# Fitting a minibinder to a Rhodococcus acyl carrier protein

How do you cover a greasy patch that has charges around its edge? This site on an acyl carrier protein from Rhodococcus sets hydrophobic side chains among acidic and other polar groups. Burying the former is favourable, but taking water away from the latter is costly unless they find new partners.

The target sequence: MQTLNAQDVVRVRTVLEKFGKLPVPVESIDEAADLYDSGLTSHASVNVMIALEDEFDVEFPDTMLQKSTFGSINAIAAAIAQLTD

The starting binder, 77 residues long: SNNSAAIAGETPEERRRRVAVRRMRATATFLYEDYQEAGGSVEAFIDHVVSTWKRYKRRGEDVPSEEKMYSLVREAL

Predicted starting complex, target first:
């Protein structure tokens, strides 16, 4: 399974910082940690999804339009890695 | 972005419309669990999602008619 390089993971963290409205610095959130437990709301996750599509120039397919796709930094990175070519 | 509408033949307006529809579908999917848990009615949930979509219209986005918005939200449930 493909994964993002460290630089692209930084880009994911930047999107989360700008749009995630998280109550803690994204740098403090472990890549495997559940982002909803970390304070990501359903509204914020939609904004993060759109921002990720713009940042990486991808479109999440309907099969990925679910909360679990954005449930952790690792999950986001894996999803984007599948979509980048 | 590499897929900007200006480069690939999709205008920025066309891309914004696609994004708005996708945002609407995701909003319905992601928020449905919250409204169910809170005991909210399906009609109130649909109205809330549609009102959120109308906010994008005020930003100049080309969004579907109100009737289509309700149809899309109901379909997403």
């Amino acid at each position: 399974m493909q994964t993002l390089n460290a630089q692209d993971v930084v880009r994911v963290r930047t999107v989360l910082e700008k749009f995630g409205k998280l109550p803690v610095p994204v740098e403090s959130i472990d890549e495997a940690a559940d982002l909803y437990d970390s304070g990501l709301t359903s509204h914020a996750s939609v904004n993060v999804m759109i921002a990720l599509e713009d940042e990486f120039d991808v479109e999440f397919p309907d099969t990925m339009l679910q909360k679990s796709t954005f449930g952790s930094i690792n999950a986001i990175a894996a999803a984007i890695a599948q979509l980048t070519d | 972005s590499n897929n900007s509408a200006a480069i690939a033949g999709e205008t920025p307006e066309e891309r914004r419309r696609r994004v708005a529809v996708r945002r609407m579908r995701a909003t319905a999917t992601f928020l449905y669990e919250d409204y169910q848990e809170a005991g909210g009615s399906v009609e109130a949930f649909i109205d809330h999602v549609v009102s959120t979509w109308k906010r994008y219209k005020r930003r100049g986005e080309d969004v579907p008619s109100e009737e289509k918005m309700y149809s899309l939200v109901r379909e997403a449930l």

Every structure and outcome here is computed, and none has been checked by experiment. Substitutions are always in the binder, and each mutant is built from, and compared with, the best design so far.

## Asn3Glu and Thr29Val

What is your call on Asn3Glu with Thr29Val: keep, cut or indifferent? Indifferent; predicted binding is about flat, and the starting design stays. One substitution adds charge to the binder's N-terminal loop and the other removes a hydroxyl from its first helix. Neither design docks convincingly, so there are no contacts to compare.

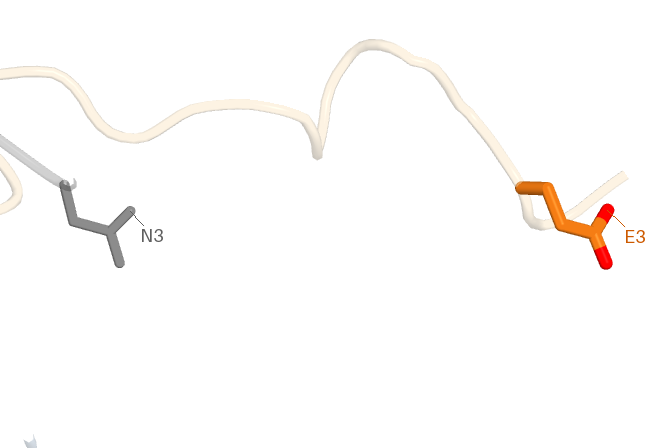
Asn3Glu, with the old binder laid onto the new pose and no target residue near enough to draw; close-ups show old side chains in gray, new ones in orange and target residues in blue. Throughout, dashed lines are the polar contacts of just the one model drawn; the text goes by what most predictions agree on, which may be fewer bonds.

## Ala26Phe

Does predicted binding drop with Ala26Phe? No, it climbs sharply, and this becomes the best design so far. The binder now takes a definite position, with the new ring on its first helix resting against the target's Val46, Met49, Ile50 and Leu65. A large nonpolar side chain plausibly anchors it by covering this hydrophobic patch.

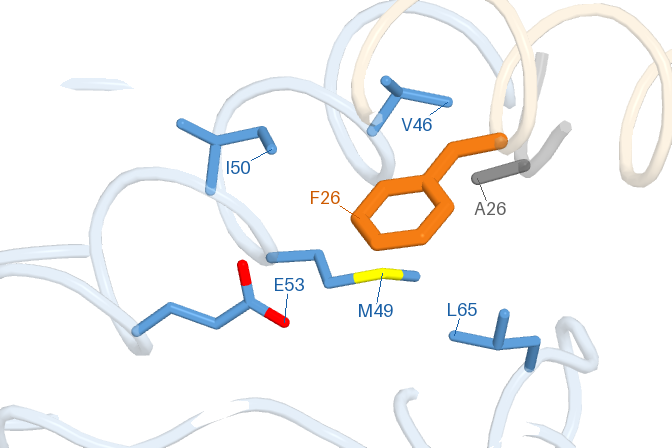
Ala26Phe with the target's Val46, Met49, Ile50, Glu53 and Leu65.

## Ser4Glu

How would you characterise Ser4Glu? Unfavourable: modelled binding suffers, and serine stays. The serine grazes the target's Val58 and Glu59, whereas glutamate lies near the target's Glu53, where like charges probably repel. The binder's Val19 also loses contact with the target's Ile50.

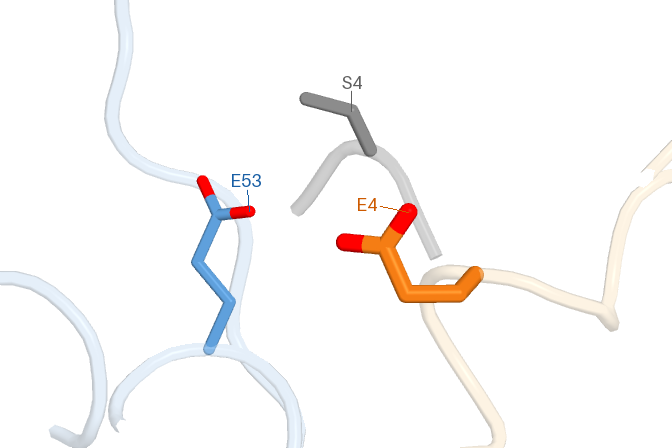
Ser4Glu with the target's Glu53, the old binder laid onto the new pose.

## Ser4Glu and Thr27Ala

Is the effect of Ser4Glu with Thr27Ala on predicted affinity positive, negative or null? Strongly negative, so both are discarded. The binder's Thr27 only brushes the target's Val46, yet the mutant can no longer be placed reliably. Since Ser4Glu alone does less harm, losing the threonine seems to add to the damage.

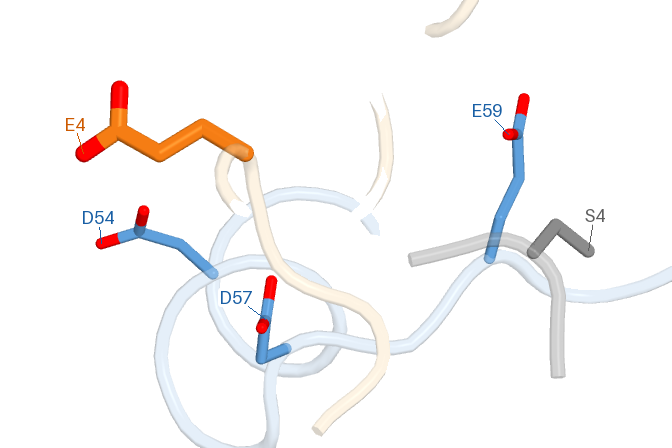
Ser4Glu, the mutant laid onto the earlier pose, with the target's Asp54, Asp57 and Glu59.

## Val19Phe

Would the Val19Phe mutant lose grip on the target? Yes, its grip is predicted to loosen, so valine stays. Both side chains reach from the first helix to the target's Ile50. The ring finds no additional partner and may simply fit less well than compact valine.

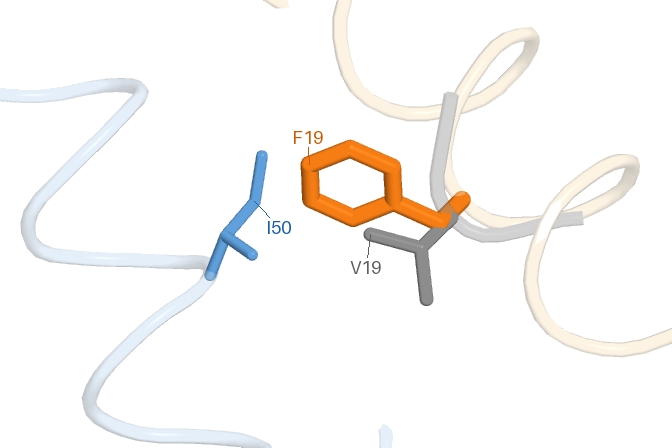
Val19Phe with the target's Ile50.

## Asp34Ser and Tyr56Lys

Would you keep Asp34Ser with Tyr56Lys, cut them, or shrug? Cut; computed binding worsens greatly, and no dependable pose remains. Beforehand, the binder's Asp34 hydrogen-bonds to the target's Ser42 and forms a salt bridge with its Lys67, while Tyr56, on the binder's second helix, skims the target's Asn47. Neutral serine cannot make that bridge, a plausible cost, but either substitution could be responsible.

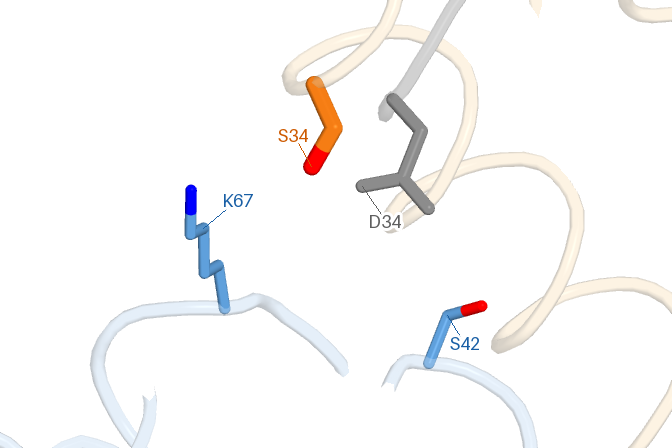
Asp34Ser with the target's Ser42 and Lys67.

## Arg23Asn

Judge Arg23Asn: does predicted binding drop? Yes, and arginine stays. Both residues touch the target's Ile50, but their neighbours on the first helix rearrange. The binder's Arg22, Phe26 and Phe30 gain contacts with the target's Leu65, Gln66 and Ser42, respectively. These apparently fail to repay two losses: the binder's Val19 leaves the target's Ile50, and Arg22 gives up its packing and salt bridge with the target's Glu59.

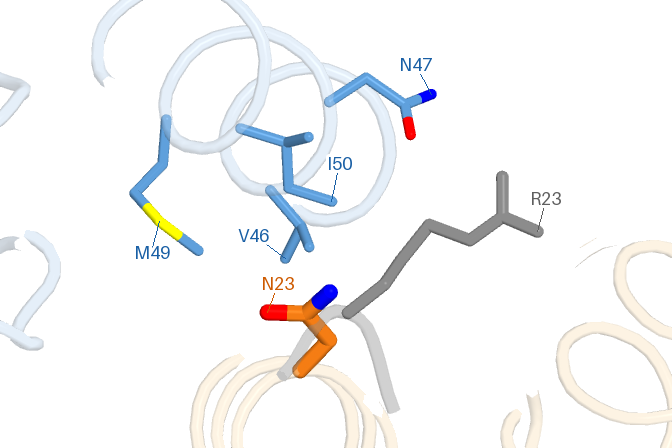
Arg23Asn with the target's Val46, Asn47, Met49 and Ile50.

## Asn3Tyr

What kind of effect does Asn3Tyr have? Neutral: modelled binding is essentially unaltered, and the substitution is left behind. Asparagine just reaches the target's Val58 and Glu59, while tyrosine lies more fully against Glu59. Extra contact from a presumably flexible loop need not pay.

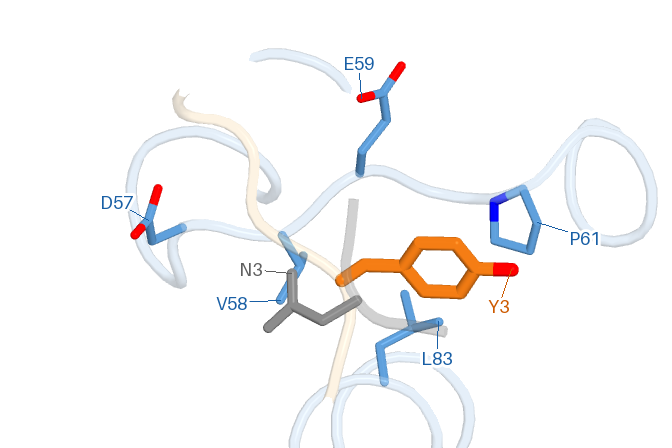
Asn3Tyr with the target's Asp57, Val58, Glu59, Pro61 and Leu83.

## Phe45Tyr

Is Phe45Tyr positive, negative or null for predicted affinity? Positive, and it is carried forward. Neither ring, on the second helix, keeps a lasting contact with the target. Elsewhere, the binder's Asn3 gains a backbone-to-backbone hydrogen bond with the target's Glu59 and touches its Leu83, and the binder's Ala5 meets the target's Val58. The hydroxyl presumably acts indirectly, perhaps by adjusting the binder's fold.

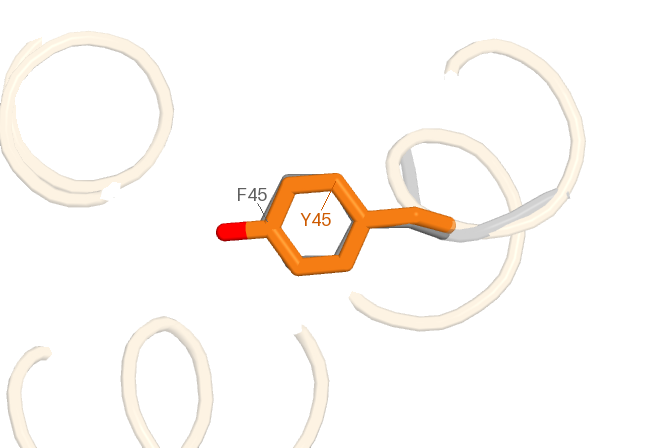
Phe45Tyr, with no target residue close enough to draw.

## Ser4Ala and Phe26Ala

Would Ser4Ala with Phe26Ala loosen the binder's grip? No, its computed grip tightens, and both join the best design so far. Position 4 gives up faint contacts with the target's Asp57 and Val58. Position 26 keeps the target's Val46 and Met49 but releases its Ile50, Glu53 and Leu65.

The binder's Asn3 also loses its newly gained contacts, and its Phe30 leaves the target's Met49. These losses do not explain the gain, and neither substitution can be credited alone. Still, the ring that first settled the pose is dispensable in this context.

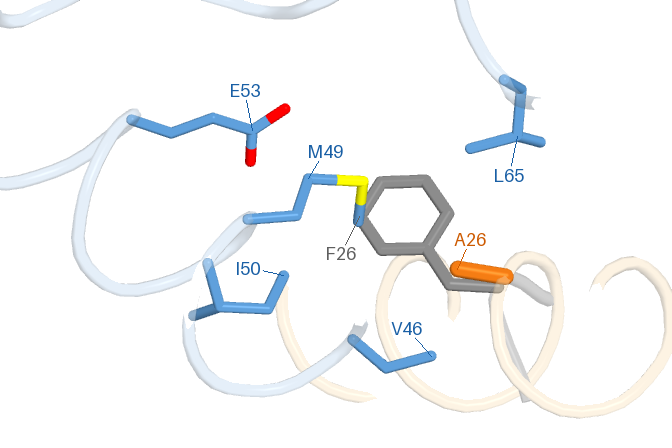
Phe26Ala with the target's Val46, Met49, Ile50, Glu53 and Leu65.

## Arg23Val and Asp34Gln

Keep, cut or indifferent for Arg23Val with Asp34Gln? Cut; predicted binding is far worse. Valine retains arginine's contact with the target's Ile50 but misses its Val46. Glutamine still hydrogen-bonds to the target's Ser42 but has no charge to pair with its Lys67. Either loss could matter.

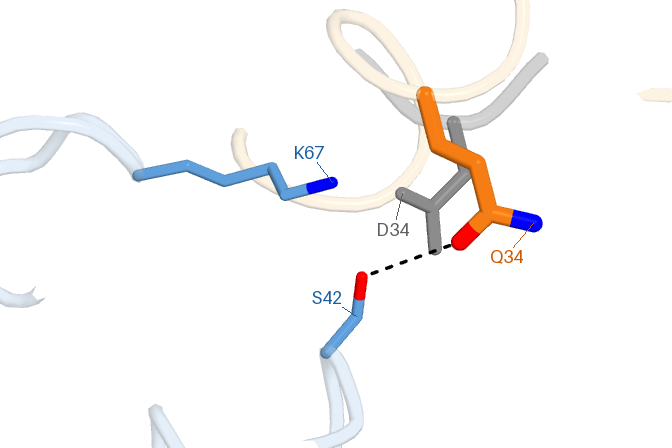
Asp34Gln with the target's Ser42 and Lys67.

## Ser1Phe and Val19Arg

Does modelled binding fall with Ser1Phe and Val19Arg? Yes, and neither is kept. Phenylalanine grazes the target's Asp57, where serine has no stable partner. Position 19 trades packing against the target's Ile50 for a salt bridge with its Asp54. That may be a poor exchange, although the paired substitution prevents a firm conclusion.

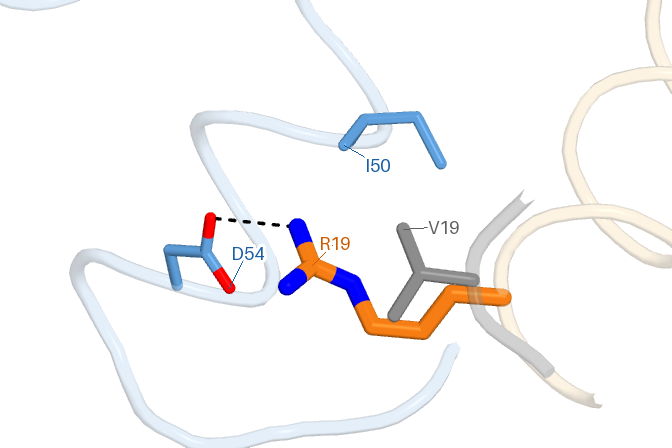
Val19Arg with the target's Ile50 and Asp54.

## Ser1His and Asn2Leu

How would you describe the effect of Ser1His with Asn2Leu? Neutral: predicted binding hardly moves, and the best design so far stands. Neither position holds on to the target before or after, which probably explains why the tip of the chain tolerates such different chemistry.

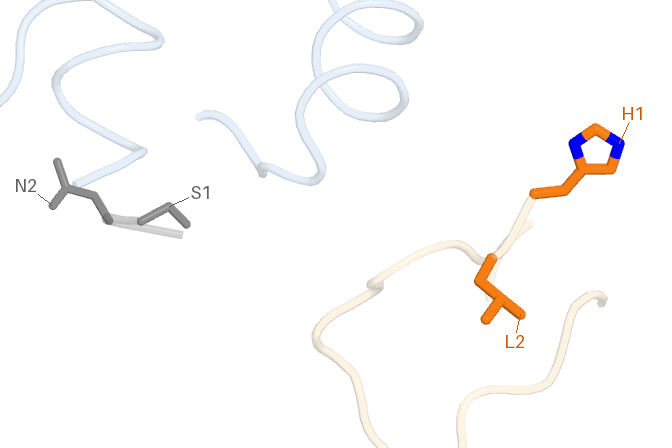
Ser1His and Asn2Leu, the old binder laid onto the new pose, with no target residue near enough to draw.

## Thr52Trp

Is the expected effect of Thr52Trp on affinity positive, negative or null? Strongly negative, so threonine stays. Both residues lean from the second helix onto the target's His43. In the mutant, the binder's Thr27 and Tyr56 also reach that histidine, and its Arg23 hydrogen-bonds to the target's Asn47. However, the binder's Leu31 loses the histidine, suggesting that the bulky indole upsets a close fit.

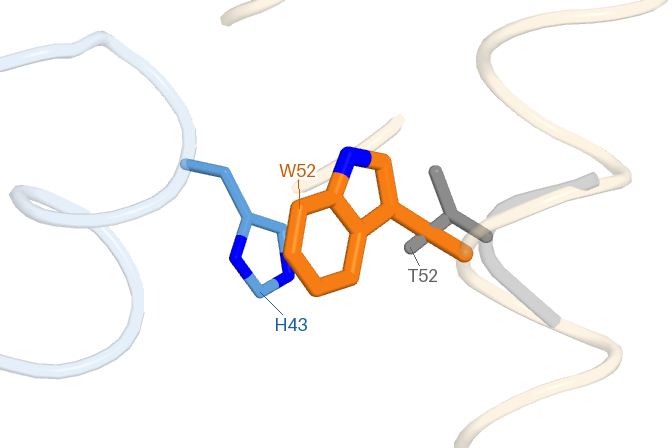
Thr52Trp with the target's His43.

## Thr27Ala

Would Thr27Ala alone cost the binder its grip? Yes, the predicted grip loosens greatly, and the mutant is dropped. Threonine and alanine both make only glancing contact with the target's Val46, so the contacts leave this unexplained. The result does agree with the earlier pairing with Ser4Glu.

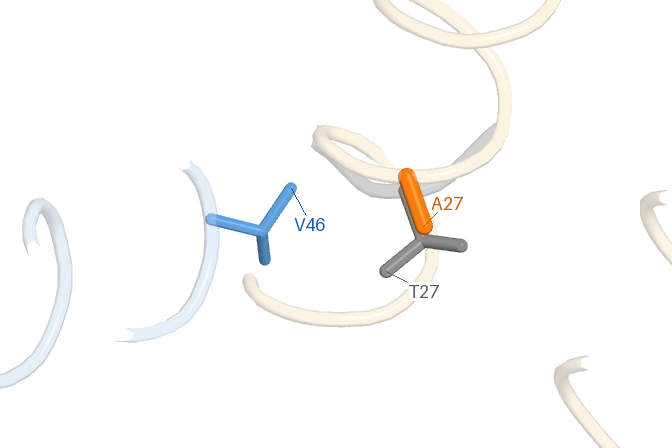
Thr27Ala with the target's Val46.

## Arg23Ile and Arg55Phe

What is your call on Arg23Ile with Arg55Phe? Cut; computed binding worsens sharply. Isoleucine loses arginine's packing against the target's Val46 and Ile50, while position 55, on the second helix, shifts a light touch from the target's His43 to its Asn47. Shorter reach at position 23 may hurt, as may removing two positive charges near an acidic target.

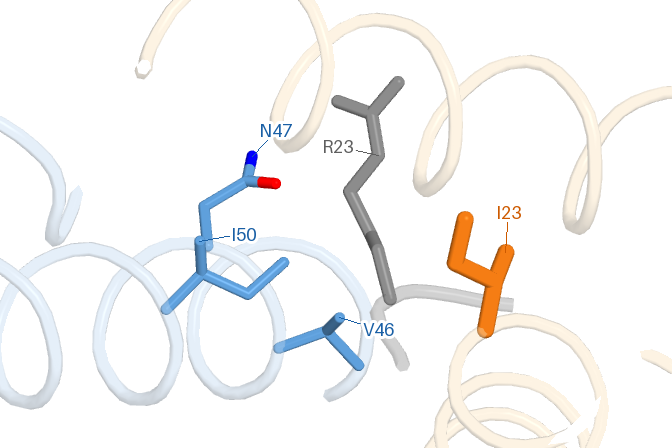
Arg23Ile with the target's Val46, Asn47 and Ile50.

## Ala26Ile

Judge Ala26Ile: does predicted binding drop? Yes, steeply, so alanine stays. Both touch the target's Val46 and Met49, but the binder's Arg18 loses its salt bridge to the target's Glu59, and the binder's Phe30 leaves the target's Ser45. Size alone is an unlikely cause, since phenylalanine helps in an earlier design. Isoleucine branches next to the backbone and may shift how the helix sits.

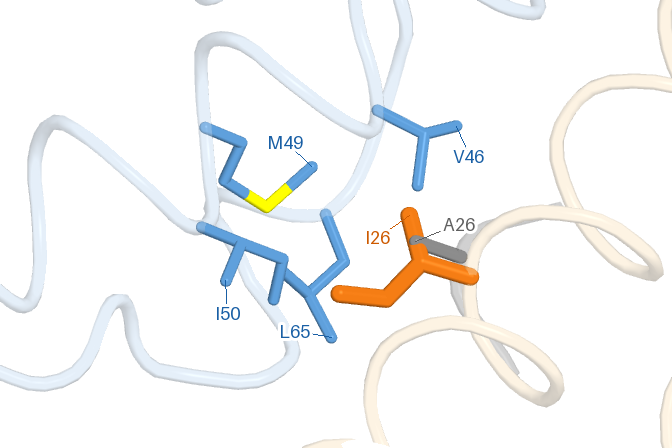
Ala26Ile with the target's Val46, Met49, Ile50 and Leu65.

## Asn3Trp and Thr52Asn

How would you characterise Asn3Trp with Thr52Asn? Very unfavourable: modelled binding suffers badly, and both are discarded. Position 3 goes from brushing the target's Val58 to covering its Asp57, Val58 and Glu59, with a backbone hydrogen bond to Asp57. Position 52 swaps packing against the target's His43 for a hydrogen bond.

The binder's Tyr56 gains that histidine, but its Leu31 loses it, and its Arg23 leaves the target's Ile50. The resemblance to Thr52Trp hints at position 52 without isolating it.

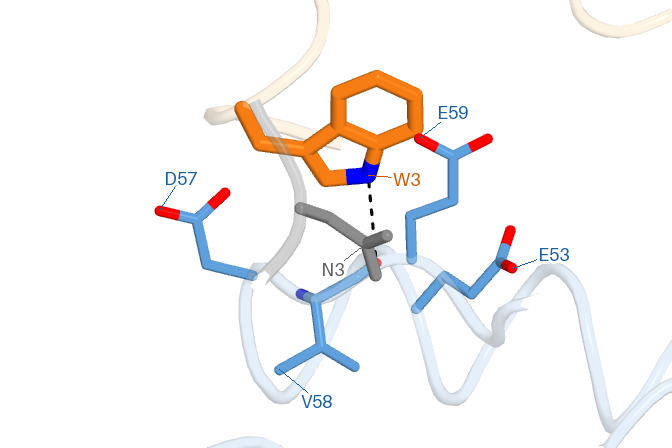
Asn3Trp with the target's Glu53, Asp57, Val58 and Glu59, the old binder laid onto the new pose.

## What this target wants

The best design overall carries Ser4Ala and Phe45Tyr: SNNAAAIAGETPEERRRRVAVRRMRATATFLYEDYQEAGGSVEAYIDHVVSTWKRYKRRGEDVPSEEKMYSLVREAL

It is predicted to bind far better than the start, with a well-defined interface. Position 26 is back to alanine, and neither remaining substitution steadily touches the target, so the benefit appears indirect.

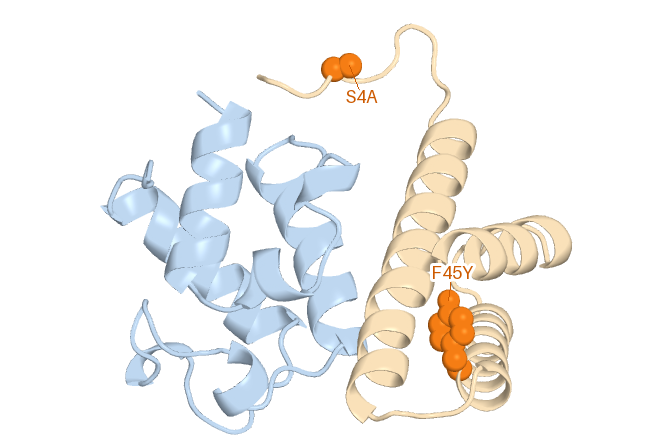
The final complex, with the target pale blue, the binder pale orange and side chains that differ from the start as orange spheres.

The predictions favour a helix that lays nonpolar surface across the hydrophobic patch. The binder's compact Val19 and long Arg23 cover the target's Ile50, with Arg23 also reaching its Val46. The binder's small Ala26 meets the target's Val46 and Met49, and its aromatic Phe30 spans the target's Ser45, Val46, Leu65, Gln66, Lys67 and Phe70. Alongside, the binder's Arg25 rests on the target's Leu65.

Around the patch, they favour complementary charges. The binder's Arg15 pairs with the target's Asp54, Arg18 with the target's Glu59, and Arg22 with the target's Glu53 and Glu59. Further along, the binder's acidic Asp34 engages the target's Ser42 and Lys67, and the binder's Glu33 hydrogen-bonds to that lysine's backbone. The target's His43 is cradled by the binder's Leu31, His48 and modestly sized Thr52.

They also favour keeping the binder's Thr27, Tyr45 and Arg23, and avoiding glutamate at position 4, phenylalanine at 19, isoleucine at 26 and tryptophan at 52. On this modelled surface, a new contact seldom makes up for disturbing the packing and salt bridges already in place.